Biochemist: The target is a helix-turn-helix transcriptional regulator from Chloroflexota.

Target sequence: MLNWNNPILDQVELGKRIRSARERVGMSQEALAEALGRDQKAMSEYETGKRKVPATDIPTFATILGVPFSYFFEGEFQMDELDQVLLQEFHTLPTTEDKHTALQAVRLISDTVRRHTPSRDE

Starting binder: SPPLSAAELAELALAAARARFREIFGEDPAASDDDDDDDEDDEEYYQTYLLSAMYQFYSSFQYEALEKGIPMTKESFASFLEDLAAQQ

Structure prediction before any mutation:
Amino acid sequence: MLNWNNPILDQVELGKRIRSARERVGMSQEALAEALGRDQKAMSEYETGKRKVPATDIPTFATILGVPFSYFFEGEFQMDELDQVLLQEFHTLPTTEDKHTALQAVRLISDTVRRHTPSRDE
Amino acid sequence: SPPLSAAELAELALAAARARFREIFGEDPAASDDDDDDDEDDEEYYQTYLLSAMYQFYSSFQYEALEKGIPMTKESFASFLEDLAAQQ
């Protein structure tokens, strides 16, 4: 279900994610700006949140910085030991159908948790 | 068709977001005004809308494709959009 009522994004957080990904690949602001066809001032303002990132740049950012599209909206979370164990178990599943079943089970749990306390934990 | 990469999905979601914006608001808001400003406020609103909408299209499609066990392709994305338009 799509929610069109308030499409506001945290541009400061989005800019921080772009900067983190850029630094991880060792790219300067100038190089990234050039690859996007933007000047360095615009790139600096994107990274600080002073200027809103155009949606048309997101696919290019994902390609250049080597991050999934969702990274810009969800960020990168630290994987703890349970996350890694879960991935190992998931990788041992023999078929795509088994993996889909596992994902459905996780979805049921996450839907239940989200239904109980939307955004009260901070 | 082969499964879409994350970048390809992002581009399809962007295209869907642009089409949705035109459906709701008519033409590009910057196109309705020419010289009052550098279109900074209208352009910023438009780009913010596109970002939110493309993420919603992308995440909803990815979620549905995983739930149904179908590959994420141009064809399944098109079907997703048709189904979504038929729902509330």
């Amino acid at each position: 279900m799509l929610n069109w009522n308030n499409p506001i994004l945290d541009q400061v957080e989005l800019g921080k994610r772009i900067r983190s990904a850029r630094e991880r690949v060792g790219m300067s602001q100038e190089a990234l700006a050039e690859a996007l066809g933007r000047d360095q001032k615009a790139m600096s303002e994107y990274e600080t949140g002073k200027r809103k990132v155009p949606a048309t740049d997101i696919p290019t950012f994902a390609t250049i910085l080597g991050v999934p599209f969702s990274y810009f909206f969800e960020g990168e979370f630290q994987m703890d030991e349970l996350d890694q164990v879960l991935l190992q178990e998931f990788h041992t599943l023999p078929t795509t159908e088994d993996k889909h079943t596992a994902l459905q089970a996780v979805r049921l749990i996450s839907d239940t948790v989200r239904r109980h306390t939307p955004s009260r934990d901070e | 068709s082969p499964p879409l990469s994350a970048a390809e999905l992002a581009e399809l979601a962007l295209a869907a977001a642009r089409a949705r914006f035109r459906e709701i608001f008519g033409e590009d808001p910057a196109a309705s005004d020419d010289d009052d400003d550098d279109d900074e406020d209208d352009e910023e609103y438009y780009q913010t809308y596109l970002l939110s909408a493309m993420y919603q299209f992308y995440s909803s499609f990815q979620y549905e494709a995983l739930e149904k066990g179908i590959p994420m392709t141009k064809e399944s994305f098109a079907s997703f959009l048709e189904d979504l338009a038929a729902q509330q």

Structural biologist: All structures and binding effects here are computed, and would need experiments to confirm them.

Biochemist: What does E to R at position 44, in the binder's second helix, do?

Structural biologist: Predicted affinity is much lower, so the starting design remains the baseline. E44 lies against the target's K52, whereas the arginine variant has no reliable placement on the target. Giving up a negative charge beside that lysine is probably costly.

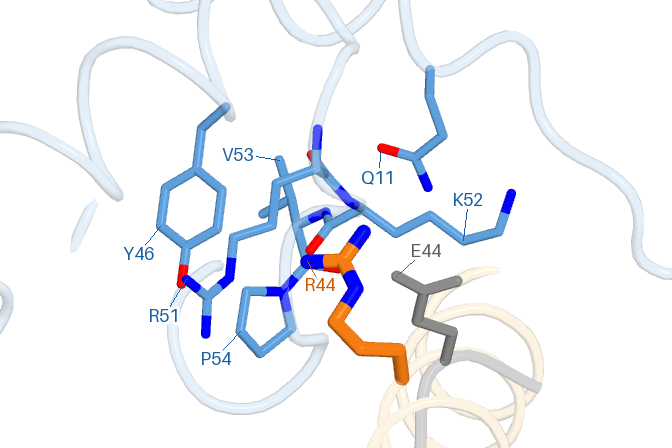
E to R at position 44, overlaid on the earlier pose near K52, with the old side chain gray, the new one orange and target residues blue. Throughout, dashed lines are the polar contacts of just the one model drawn; the text goes by what most predictions agree on, which may be fewer bonds.

Biochemist: And E to Y at position 44?

Structural biologist: This also gives much lower predicted affinity and is dropped. The binding geometry is again uncertain. Tyrosine is neutral, which suggests that losing the acid beside the target's K52 matters even without added repulsion.

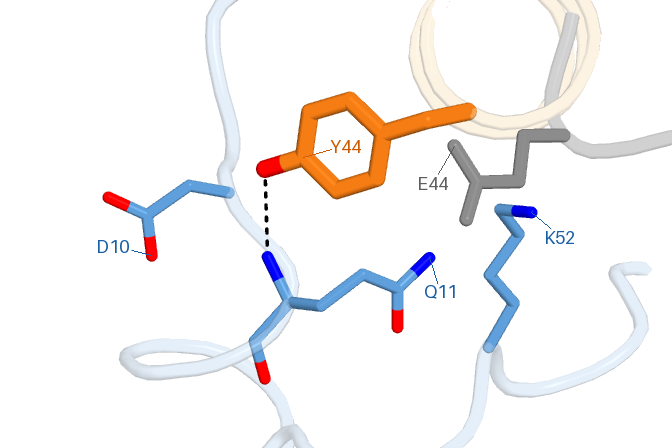
E to Y at position 44, with target D10, Q11 and K52.

Biochemist: What about A to V at position 10, Y to N at 55 and F to R at 57?

Structural biologist: Predicted affinity is far lower, and the baseline stands. Its A10 rests on the target's P59 and F69, Y55 lies against F73 and hydrogen-bonds to E74, and F57 meets L2. The variant cannot be placed with confidence. Losing two aromatic rings plausibly hurts, but no replacement can be blamed individually.

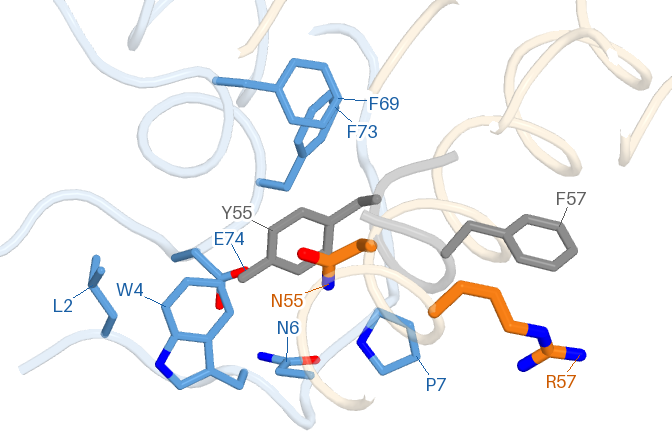
Y to N at position 55 and F to R at 57, with target L2, F73 and E74.

Biochemist: The next step is T to Q at position 48.

Structural biologist: Predicted affinity is higher, making this the baseline. Threonine only grazes the target's K52, while glutamine settles against L9. The longer side chain probably helps by reaching that hydrophobic surface.

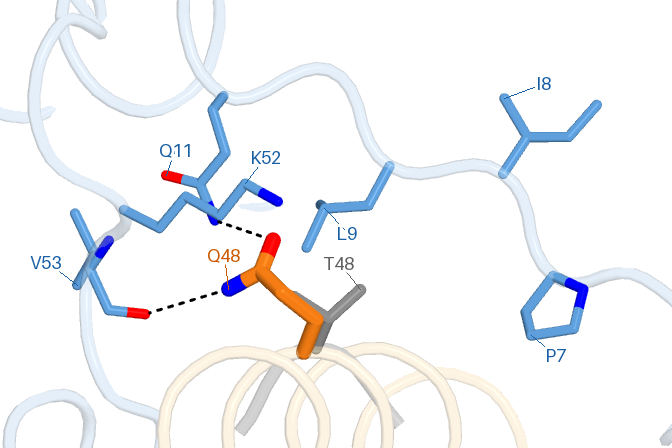
T to Q at position 48, with target L9 and K52.

Biochemist: How about A to I at position 7, A to Y at 10 and Y to K at 55?

Structural biologist: The set is discarded, with much lower predicted affinity. No dependable complex emerges. Both alanines, in the binder's first helix, face the target near P59, where bulkier groups may not fit. Lysine could in principle pair with the target's E74, but it lacks the ring that covers F73.

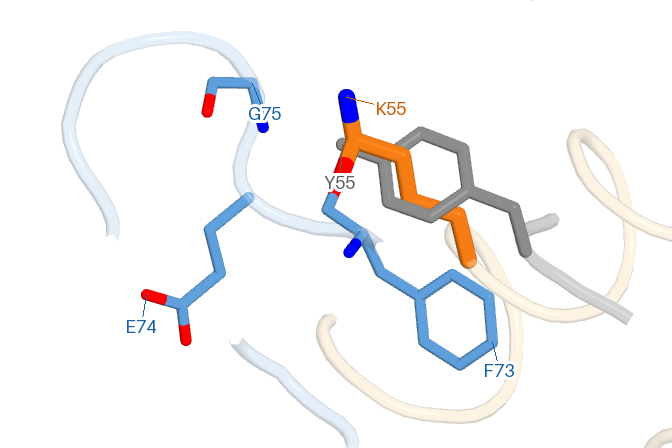
Y to K at position 55, with target F73 and E74.

Biochemist: And L to M at position 14, Y to N at 58 and Y to H at 63?

Structural biologist: Predicted affinity is far lower, so Q48 remains the only change. In the baseline, L14 contacts the target's A55 and T56, Y58 covers F69 and S70, and Y63 leans on R107. The variant's position is unresolved. Lost aromatic contact with F69 is one possible cause.

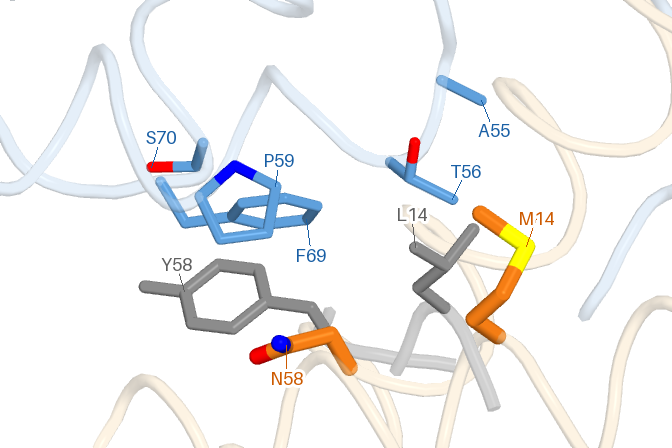
L to M at position 14 and Y to N at 58, with target A55, T56, F69 and S70.

Biochemist: Suppose we take A to M at position 7, E to K at 11, Q to K at 48 and Q to N at 56.

Structural biologist: That combination has much lower predicted affinity and is set aside. It has no trustworthy binding geometry. The baseline's E11 touches the target's P59, Q48 meets L9, and Q56 contacts W4 and hydrogen-bonds to the backbone of N3. Shorter asparagine might miss that bond, though the other replacements could equally be responsible.

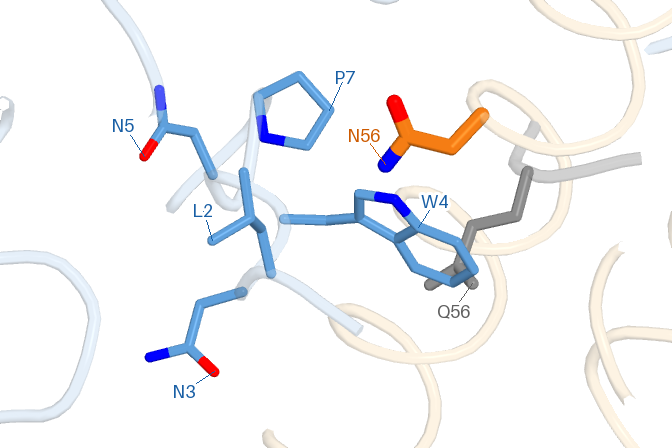
Q to N at position 56, with target N3 and W4.

Biochemist: What follows from A to G at position 10, L to Y at 51, S to K at 59 and Y to E at 63?

Structural biologist: Higher predicted affinity, and all four enter the baseline. Y51 keeps leucine's contacts with the target's L9, A55, I58 and F73, adds P54, and hydrogen-bonds to the backbone of V53. Unlike the residues they replace, the binder's K59 and E63 form salt bridges, with the target's E74 and R107 respectively. G10 makes less contact than alanine, while the binder's L14 gains the target's P59 and M54 gains F73. The new polar pairings plausibly help, but their contributions cannot be separated.

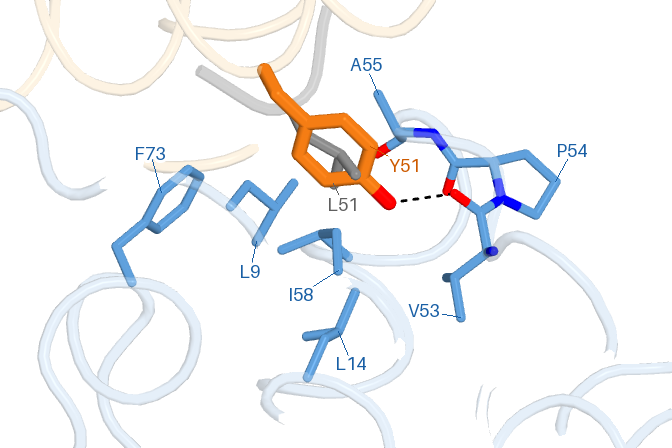
L to Y at position 51, with target L9, V53, A55, I58 and F73.

Biochemist: Then comes E to Q at position 44, Y to E at 51, L to I at 66 and L to Q at 84.

Structural biologist: Predicted affinity is much lower, and none is kept. Q44 loses the salt bridge to the target's K52. E51 hydrogen-bonds to the backbone of target L9 but gives up V53, P54, I58 and F73, and a charge probably suits this hydrophobic patch poorly. I66 loses the target's L103 and R107, while position 84 has no lasting contact either way.

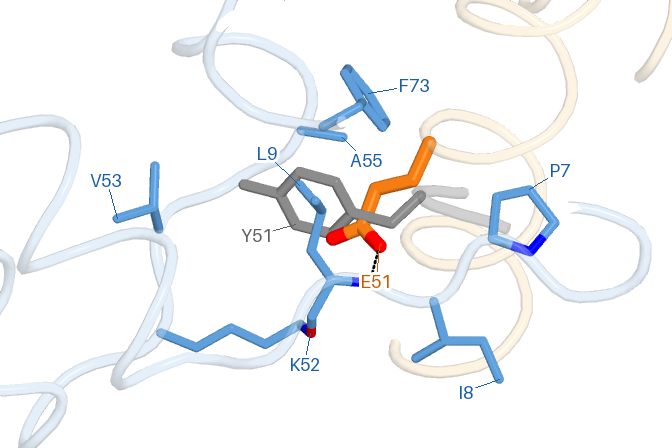
Y to E at position 51, with target L9, V53, A55 and F73.

Biochemist: What of A to S at position 6, A to G at 7 and Q to M at 47?

Structural biologist: These become the baseline, since predicted affinity is higher. S6 keeps alanine's contact with the target's P68 and adds a hydrogen bond to the backbone of F69, while G7 only brushes T63. M47 trades glutamine's hydrogen bond to the backbone of target A55 for nonpolar contact with it, retaining P54. The binder's Y51 gains a hydrogen bond to target Q11 but loses F73, and Y58 loses S70. The new hydrogen bonds and methionine's fit may together outweigh the losses.

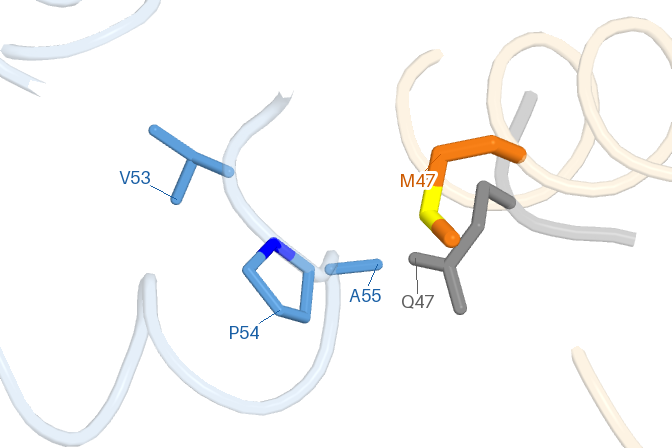
Q to M at position 47, with target P54 and A55.

Biochemist: And E to K at position 44, Y to F at 51 and I to V at 70?

Structural biologist: Predicted affinity is far lower, leaving the baseline as it is. The complex cannot be modelled with confidence. K44 reverses the charge facing the target's K52, and F51 lacks the hydroxyl for bonding to Q11 and V53. Either could matter more than the binder's loop residue I70, which hardly meets the target's H100.

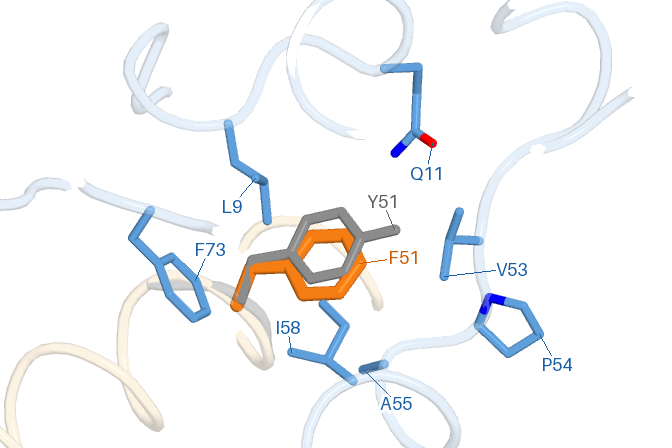
Y to F at position 51, overlaid on the earlier pose, with target L9, Q11 and V53.

Biochemist: How does the design fare with L to F at position 14, A to K at 53 and E to A at 67?

Structural biologist: Its predicted affinity is higher, and all three are carried forward. F14 meets the target's A55 and T56, as leucine does, K53 has no stable partner, and position 67 stays peripheral. The binder's S6 and L66 even lose some contact, so the contacts do not explain the gain.

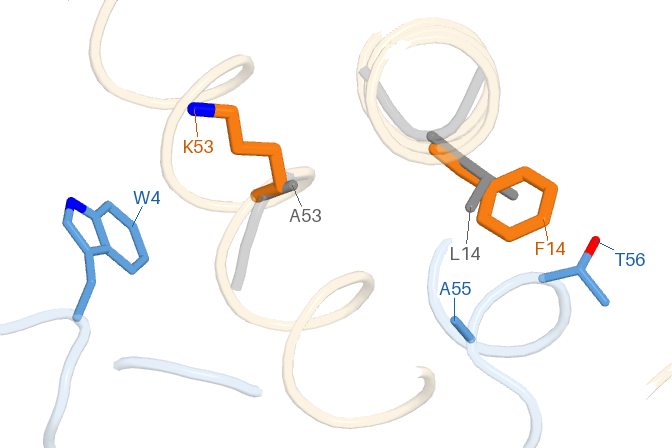
L to F at position 14 and A to K at 53, with target W4, A55 and T56.

Biochemist: Take G to L at position 7, F to T at 14 and L to M at 66.

Structural biologist: Much lower predicted affinity rules this step out. L7 gains firmer contact with the target's T63, but T14 loses A55, keeping only T56, and M66 loses leucine's faint contacts around L103. Crowding at position 7 or greater polarity at 14 might contribute.

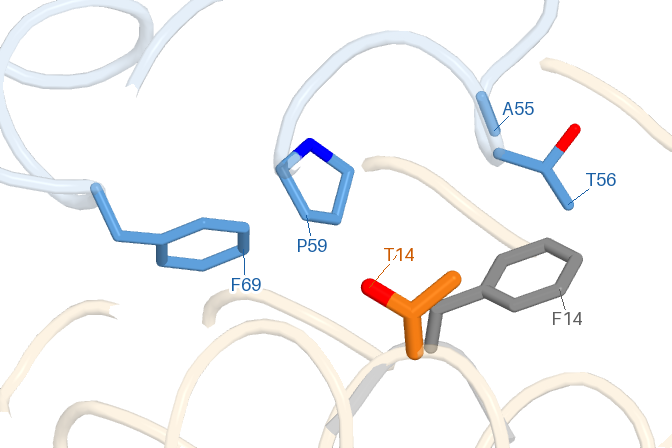
F to T at position 14, with target A55 and T56.

Biochemist: What about F to V at position 14, R to M at 18 and R to K at 20?

Structural biologist: Predicted affinity is about the same, so the baseline stays. V14 keeps the target's A55 and T56 and adds P59, while the binder's M47 loses A55. M18 just skims the target's T56, and position 20 remains unengaged. A smaller nonpolar residue seems adequate at 14.

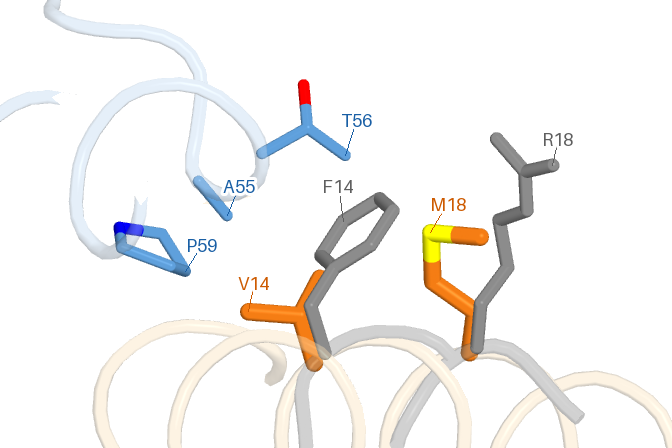
F to V at position 14 and R to M at 18, with target A55, T56 and P59.

Biochemist: And E to I at position 11, M to W at 47, Q to P at 48 and E to L at 64?

Structural biologist: Predicted affinity is far lower, and these are not adopted. I11 still touches the target's P59, but W47 leaves P54 and A55 for K52, and P48 and L64 lose what little contact those positions have. The binder's E44 loses its salt bridge, and L50 loses the target's A55. Tryptophan's bulk and a proline within the helix could both distort this region.

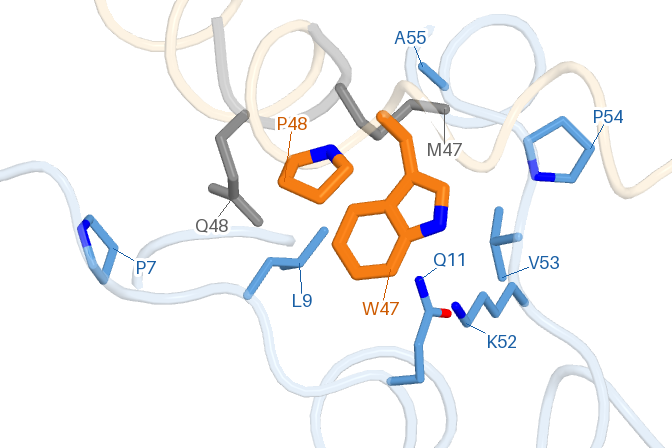
M to W at position 47 and Q to P at 48, with target K52, P54 and A55.

Biochemist: What happens with F to V at position 14, I to L at 24 and Y to M at 45?

Structural biologist: Predicted affinity is essentially unchanged, and the baseline holds. V14 exchanges the target's A55 for P59 while keeping T56, and the binder's Q48 picks up target I8. Positions 24 and 45 have no persistent target contact before or after. Again, a ring at 14 appears dispensable.

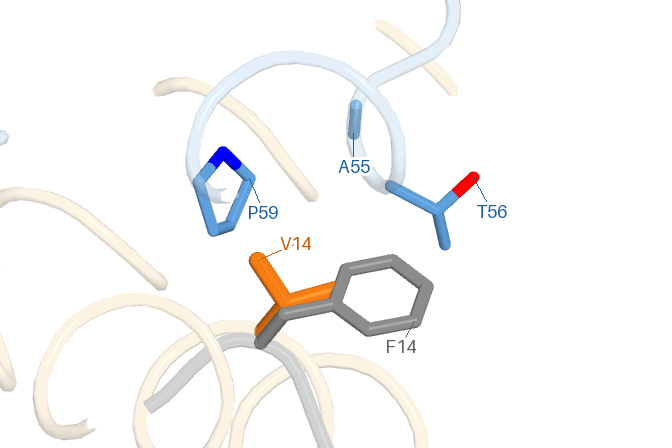
F to V at position 14, with target A55, T56 and P59.

Biochemist: Which design is best overall?

Structural biologist: The baseline that acquires F14, K53 and A67. Its predicted affinity is much higher than the starting design's, and its interface is confidently modelled.

Final binder: SPPLSSGELGELAFAAARARFREIFGEDPAASDDDDDDDEDDEEYYMQYLYSKMYQFYKSFQEEALAKGIPMTKESFASFLEDLAAQQ

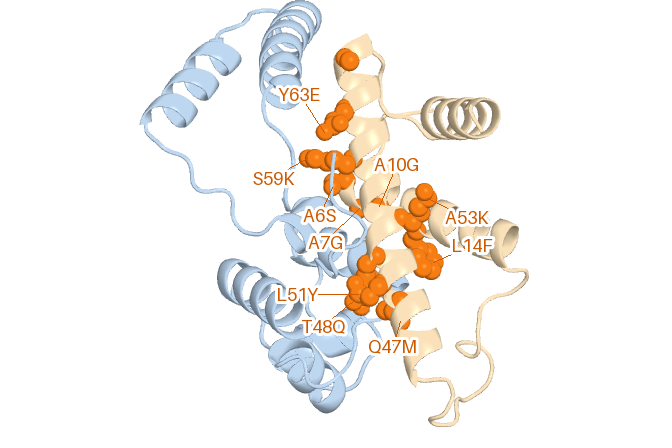
The whole final complex, with the target pale blue, the binder pale orange and side chains that differ from the start as orange spheres.

Biochemist: So what does this target want from a binder?

Structural biologist: The predictions favor nonpolar coverage of the target's L9, A55, I58, P59, F69 and F73, mainly from the binder's second helix. M47, L50 and M54 supply flexible hydrophobic side chains, and Y51, Y55 and Y58 supply rings, with Y51 and Y55 also forming hydrogen bonds. Around these, they favor an acid at 44 for the target's K52, a lysine at 59 for E74, and glutamine at 48. The binder's E63 lies by the target's R107, though it finally bonds through its backbone.

In the first helix, the predictions favor serine at 6, small residues at 7 and 10, and a nonpolar residue at 14. They argue against removing the acid at 44, replacing those three tyrosines, adding bulk at 7 or 10, or putting proline in the second helix. Only the preferences at 44 and for glutamine at 48 rest on single replacements, so the others are less certain.